# Tuning a nanobody against FliN

The target is the flagellar motor switch protein FliN from Rhodobacterales.

Target sequence: MGVQIEVTVSVGKTRLPLSELIKLEKESVLQLDSRIEDPVDIYVGDKLVARGELEEVDTEGGHLGVRLTEVADLSGGV

Starting nanobody, numbered sequentially along the chain like the target: EVQLQASGGGLVQAGGSLRLSCAASRSILDFHLTGWYRQAPGKQRELVASITSDGIPLYPDSVKGRFAISRDNAENTVYLQMNSLKPEDTAVYYCNTETYDKEHFWGQGTQVTVSS

All structures and binding changes here are computational predictions, with no measurement to confirm them.

## Design 1

In the nanobody's CDR2, Ser50 grazes target Glu70, while Tyr59 hydrogen-bonds backbone to backbone with target Val71 and rests on Asp73. In CDR3, Asp101 salt-bridges target Lys13 but lies near Asp33. What follows from Ser50 to His, Tyr59 to Trp and Asp101 to Arg?

Result: The modelled interface improves, making this the baseline, the best design so far. His50 hydrogen-bonds to Glu70, and Trp59 keeps only the backbone bond. Arg101 loses the salt bridge and sits near like-charged target Arg15. The new hydrogen bond may outweigh those costs, though no substitution is isolated.

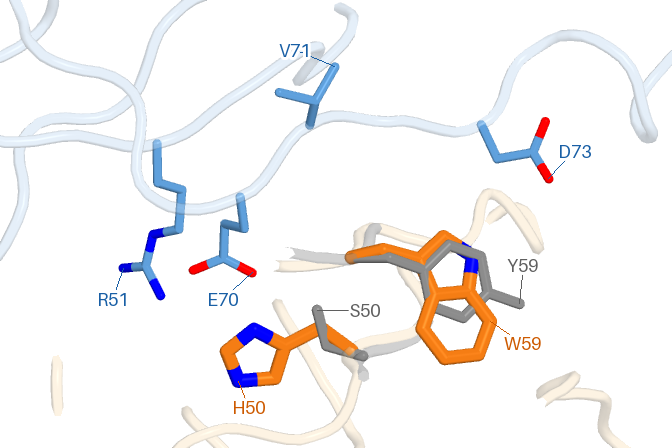
Tyr59 to Trp and Ser50 to His near target Glu70, Val71 and Asp73, with old side chains gray, new ones orange and target residues blue. Throughout, dashed lines are the polar contacts of just the one model drawn; the text goes by what most predictions agree on, which may be fewer bonds.

## Design 2

Binder Arg101 neighbors target Arg15, while Lys102 lies against target Asp33 and Ser34 and salt-bridges Asp41. How do Arg101 to Pro and Lys102 to Val fare?

Result: Predicted affinity decreases. Pro101 skims Asp33 and Val102 packs against it, but the Asp41 salt bridge is gone. This acidic patch probably prefers a positive partner.

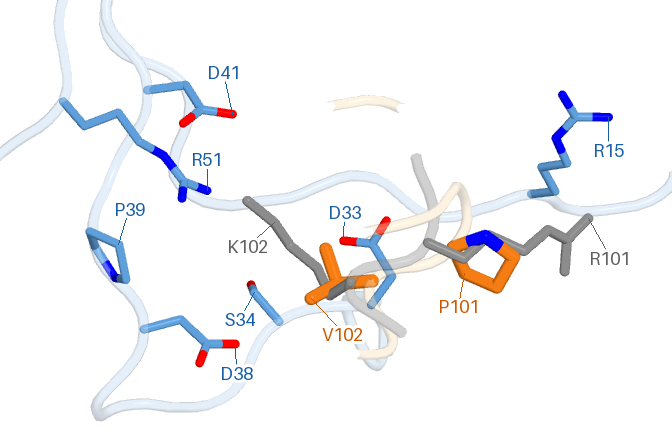
Lys102 to Val and Arg101 to Pro beside target Arg15, Asp33 and Asp41.

## Design 3

CDR2's Asp54 salt-bridges target Lys47, Tyr100 brushes target Lys13 and Asp33, and Arg101 remains near Arg15. What about Asp54 to Trp, Tyr100 to Trp and Arg101 to Gly?

Result: The modelled interaction gets much weaker. All three newcomers make only glancing contact, the salt bridge disappears, and binder Leu58 leaves target Ala50. The added bulk seems to buy no useful packing.

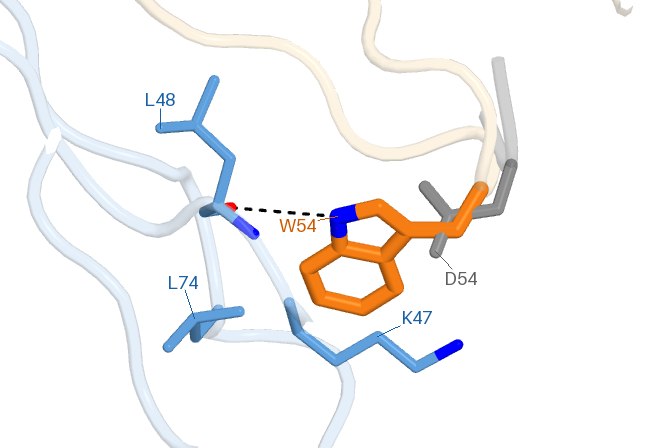
Asp54 to Trp near target Lys47, Leu48 and Leu74.

## Design 4

CDR2's Leu58 nestles against target Leu48, Ala50, Glu70, Val71 and Ala72, whereas Tyr100 has only its light contacts. What happens with Leu58 to Ser and Tyr100 to Phe?

Result: The pair is computed to be strongly unfavorable, and no reliable binding pose emerges. Serine is the likelier cause, being too small and polar to cover that mostly hydrophobic strand surface.

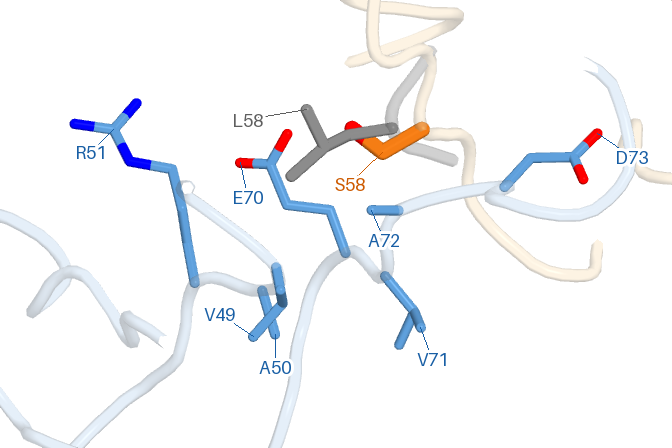
Leu58 to Ser, overlaid on the baseline pose, near target Ala50, Val71 and Ala72.

## Design 5

Binder Trp59 bonds to target Val71's backbone, Tyr100 brushes Lys13, and Lys102 pairs with Asp41. Where do Trp59 to Tyr, Tyr100 to Asp and Lys102 to Arg lead?

Result: Predicted affinity increases, and all three carry into the new baseline. Tyr59 regains target Asp73, and Asp100 makes a backbone hydrogen bond to Lys13. Arg102 salt-bridges both Asp33 and Asp41 and hydrogen-bonds to target Pro39's backbone. Its broad guanidinium group suits several partners at once, but the gain belongs to the trio.

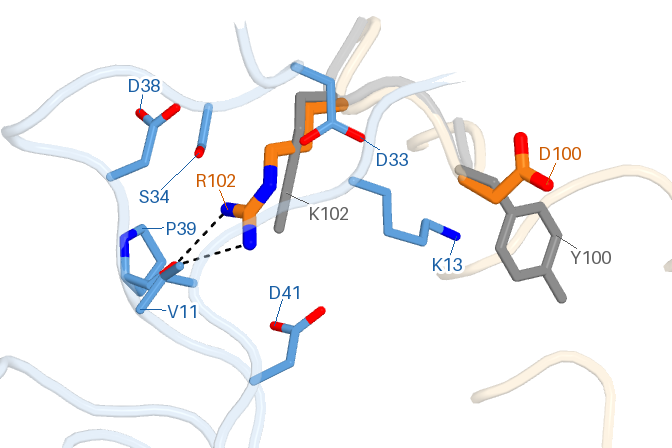
Lys102 to Arg and Tyr100 to Asp among target Lys13, Asp33, Pro39 and Asp41.

## Design 6

Binder Leu58 covers the hydrophobic patch, Tyr59 meets target Val71 and Asp73, and Arg101 now leans on Arg15. What is the effect of Leu58 to Asp, Tyr59 to Asp and Arg101 to Asp?

Result: The modelled interface deteriorates sharply, leaving no trustworthy pose. Carboxylates at 58 and 59 would plausibly sacrifice packing and repel target Glu70 and Asp73.

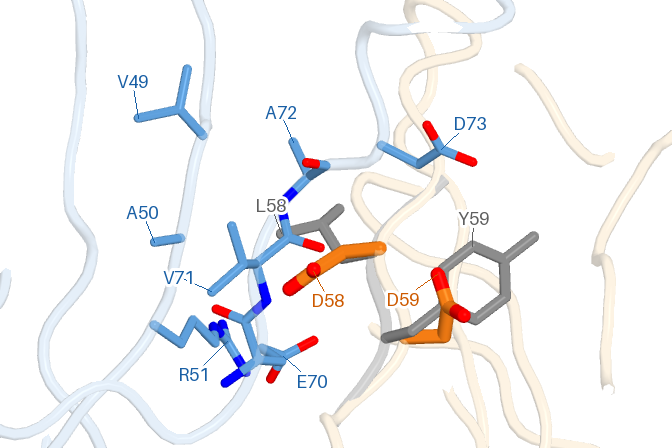
Leu58 to Asp and Tyr59 to Asp, overlaid on the baseline pose, near target Glu70, Val71 and Asp73.

## Design 7

Besides Leu58's packing, the binder has a salt bridge from Glu98 to target Arg51 and a backbone bond from Asp100 to Lys13. How do Leu58 to Trp, Glu98 to Asp and Asp100 to Asn compare?

Result: They are expected to hurt badly, and the binder's placement becomes uncertain. Tryptophan may overfill leucine's space, and the shorter Asp98 may struggle to reach Arg51.

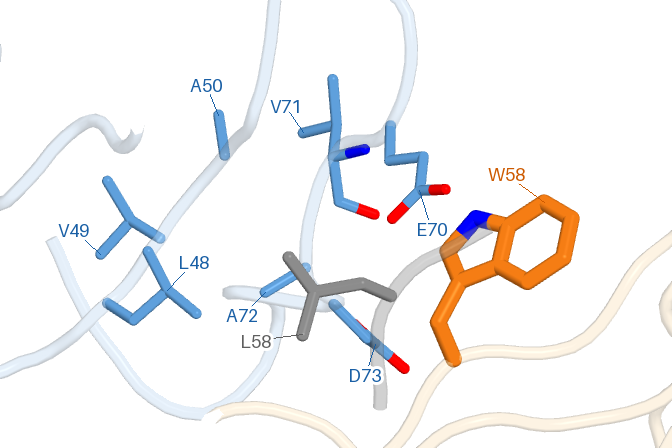
Leu58 to Trp near target Leu48, Ala50 and Val71.

## Design 8

Binder Ile56 lightly touches target Lys47, Leu48, Ala72 and Leu74, close to Leu58's patch, while Asp100 bonds to Lys13. What comes of Ile56 to Gln, Leu58 to Arg and Asp100 to Gly?

Result: Predicted affinity decreases steeply, without a dependable pose. Putting polar and charged groups against a largely nonpolar surface is a likely cost.

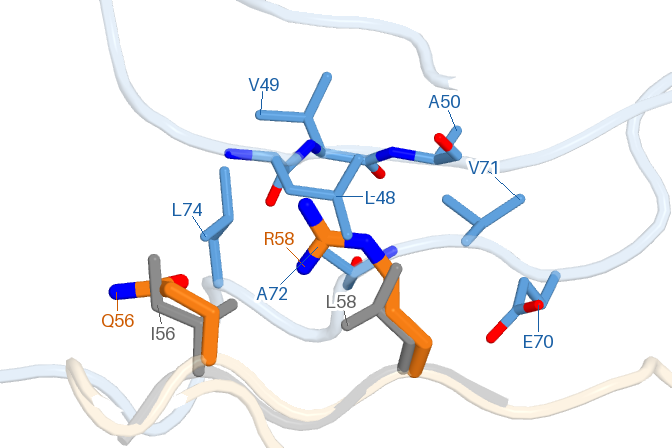
Leu58 to Arg and Ile56 to Gln, overlaid on the baseline pose, near target Leu48, Ala72 and Leu74.

## Design 9

Binder His50 hydrogen-bonds to target Glu70, which Leu58 also touches, and Tyr59 rests on Asp73. What do His50 to Arg, Leu58 to Arg and Tyr59 to Phe do?

Result: The combination is computed to be highly unfavorable and yields no credible complex. Any attraction to Glu70 apparently fails to compensate. Arg58, shared with Design 8, is the main suspect.

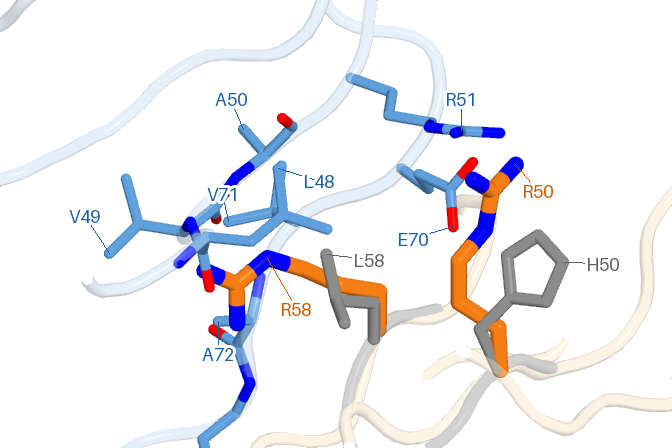
Leu58 to Arg and His50 to Arg, overlaid on the baseline pose, near target Ala50, Glu70 and Val71.

## Design 10

Binder Ile56 skims target Lys47 and Leu74, Tyr59 meets Val71 and Asp73, and Glu98 pairs with Arg51. What about Ile56 to Trp, Tyr59 to Ile and Glu98 to Trp?

Result: The modelled interaction gets far weaker. Trp56 packs against Lys47 and Leu74, and Trp98 against target Asp38, Pro39 and Arg51. However, the salt bridge goes, Ile59 keeps only the backbone bond, and Leu58 trades target Ala50 for Val49. Extra packing seems a poor replacement for well-matched contacts.

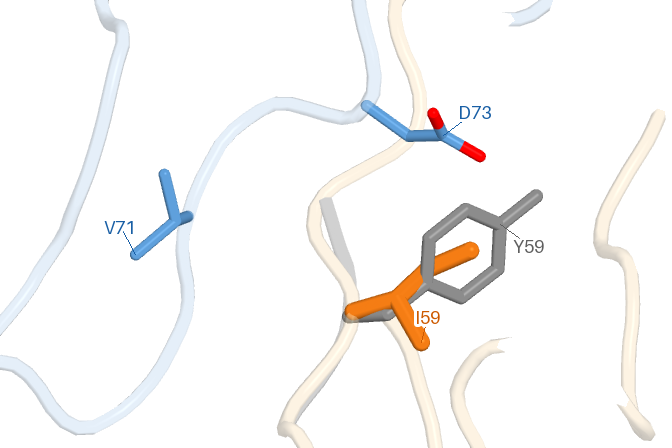
Tyr59 to Ile beside target Val71 and Asp73.

## Design 11

CDR1's His32 grazes target Asp41, Tyr43, Leu48 and Arg51, while Tyr59 lies on Asp73. How does the binder respond to His32 to Phe and Tyr59 to Arg?

Result: The pair is expected to hurt. Phe32 packs on Leu48, and Arg59 keeps tyrosine's contacts while adding a salt bridge to Asp73. Binder Thr52 loses its contact with Leu48, but the contacts do not clearly explain the decline.

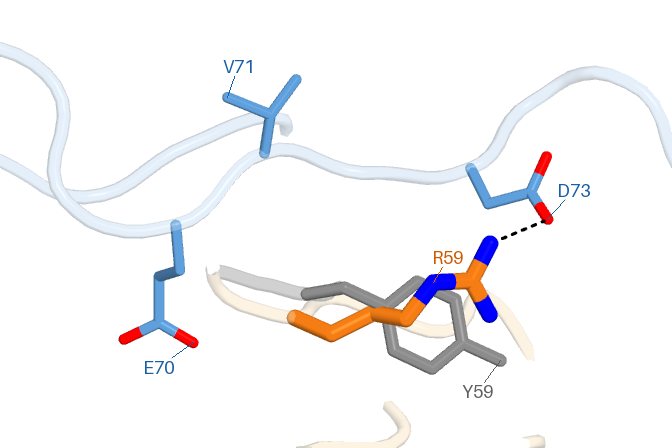
Tyr59 to Arg beside target Glu70, Val71 and Asp73.

## Design 12

The baseline has His32 lightly touching target Leu48, Leu58 on the hydrophobic patch and Asp100 bonded to Lys13. What follows from His32 to Glu, Leu58 to Tyr and Asp100 to Tyr?

Result: The modelled interface deteriorates greatly, with no convincing pose. Tyr100 was tolerated earlier, so suspicion falls on Glu32 and especially Tyr58, whose ring may fit leucine's site poorly.

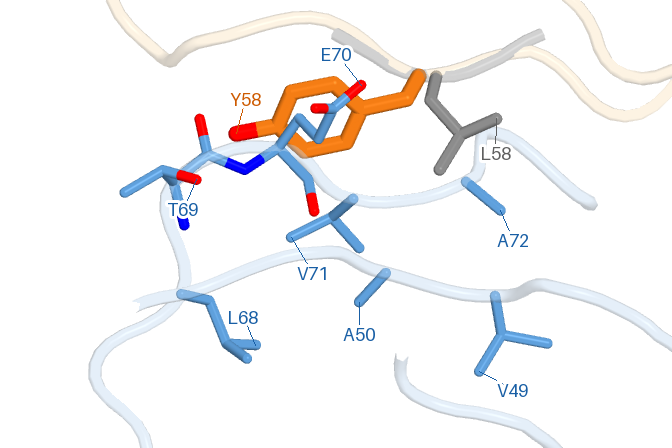
Leu58 to Tyr, overlaid on the baseline pose, near target Ala50, Glu70 and Val71.

## Design 13

Binder Asp54 pairs with target Lys47, and Arg102 engages Asp33, Pro39 and Asp41. What happens with Asp54 to Glu and Arg102 to Lys?

Result: Predicted affinity is essentially unchanged, and the baseline stays. Glu54 only skims Lys47, while Lys102 keeps the Asp41 salt bridge but drops the bonds to Asp33 and Pro39. Those lost bonds may matter less than they appear to.

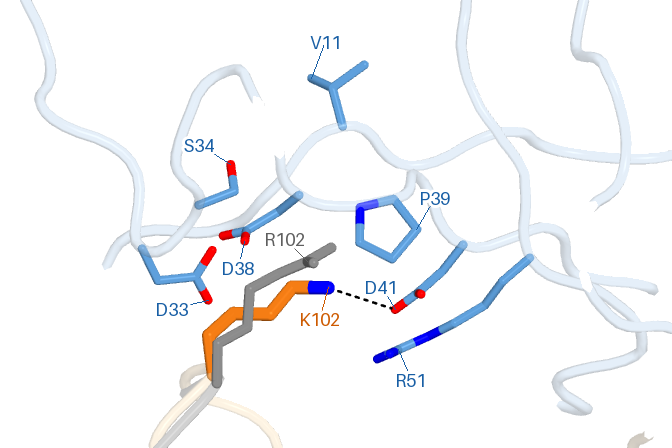
Arg102 to Lys among target Asp33, Pro39 and Asp41.

## Design 14

In CDR2, Thr52 rests on target Leu48, and Pro57 hydrogen-bonds backbone to backbone with Asp73. How do Thr52 to Val and Pro57 to Val fare?

Result: The modelled interaction gets stronger, so both join the baseline. Each valine keeps its predecessor's contact, while binder Leu33 leaves Leu48. The contacts show no obvious gain, though swapping threonine's hydroxyl for a methyl may suit the nonpolar Leu48.

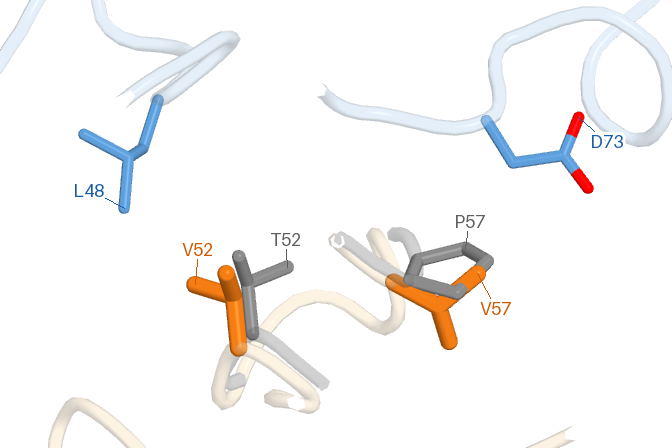
Pro57 to Val and Thr52 to Val beside target Leu48 and Asp73.

## Design 15

Binder His50 bonds to target Glu70, and Arg101 leans on like-charged Arg15. What is the effect of His50 to Asn and Arg101 to Tyr?

Result: The pair is computed to be unfavorable. Asn50 preserves the hydrogen bond, and Tyr101 packs along target Lys13, Thr14, Arg15 and Asp33, hydrogen-bonding to Arg15. These appealing contacts leave the outcome unexplained.

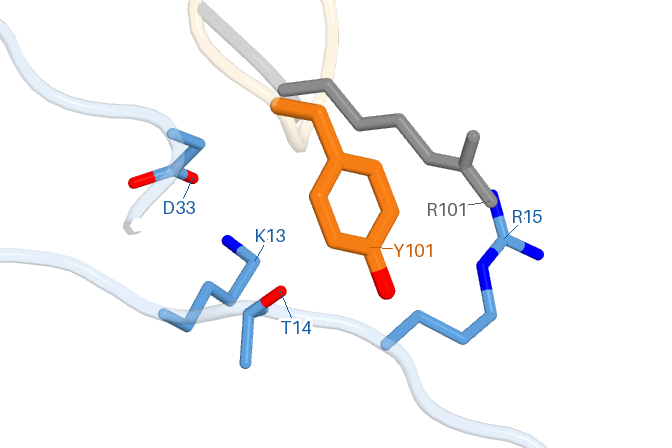
Arg101 to Tyr near target Lys13, Thr14, Arg15 and Asp33.

## Design 16

Binder Asp54 salt-bridges target Lys47, and Tyr59 meets Val71 and Asp73. Where do Asp54 to Asn and Tyr59 to Trp lead?

Result: Predicted affinity decreases. Asn54 merely brushes Lys47, and Trp59 keeps only the backbone bond. Binder Val57 loses its bond to Asp73, and Leu58 trades target Ala50 for Val49. Since Design 13 tolerated losing the salt bridge, a subtle CDR2 shift may matter more.

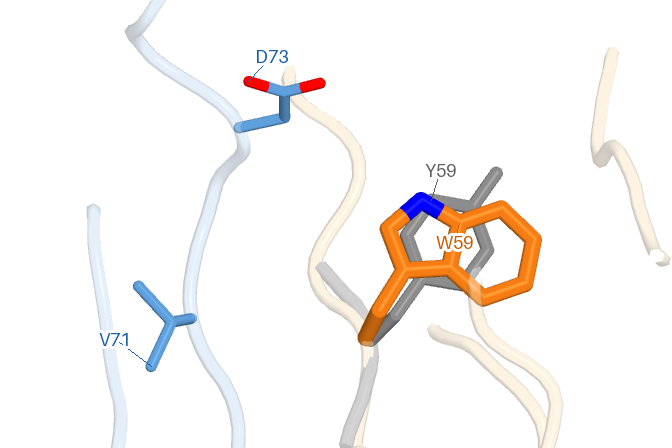
Tyr59 to Trp beside target Val71 and Asp73.

## What FliN wants from a binder

Design 14 is the best overall, carrying His50, Val52, Val57, Asp100, Arg101 and Arg102. Its predicted binding is far better than the starting nanobody's, with moderate confidence in the modelled interface.

Final sequence: EVQLQASGGGLVQAGGSLRLSCAASRSILDFHLTGWYRQAPGKQRELVAHIVSDGIVLYPDSVKGRFAISRDNAENTVYLQMNSLKPEDTAVYYCNTETDRREHFWGQGTQVTVSS

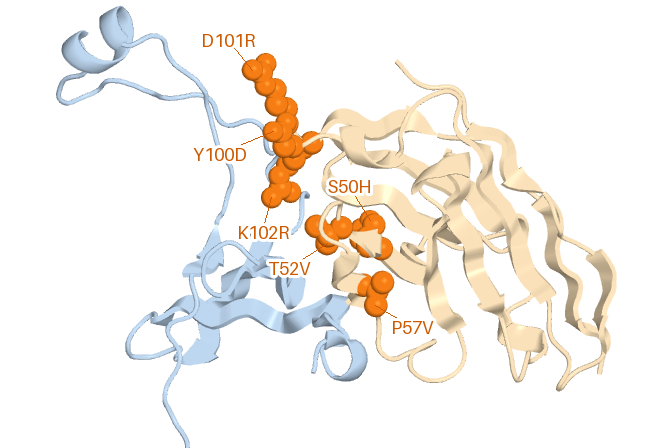
The final complex, with the target pale blue, the binder pale orange and side chains that differ from the start as orange spheres.

In CDR2, the predictions favor leucine at 58 against target Leu48, Ala50, Val71 and Ala72. Every design replacing it loses a reliable pose, although each also carries other substitutions. Around it, they favor backbone bonds from Val57 and Tyr59 to target Asp73 and Val71, nonpolar Val52 on Leu48, and His50 bonding to Glu70.

Elsewhere they favor complementary charges: Glu98 for target Arg51, Asp100 for Arg15, and arginine or perhaps lysine at 102 for Asp41. Asp54 suits Lys47, though that bridge looks dispensable.

The predictions argue against small polar, charged or aromatic residues at 58, and against trading salt bridges for bulky tryptophans. Extra contacts alone do not guarantee a better predicted interface.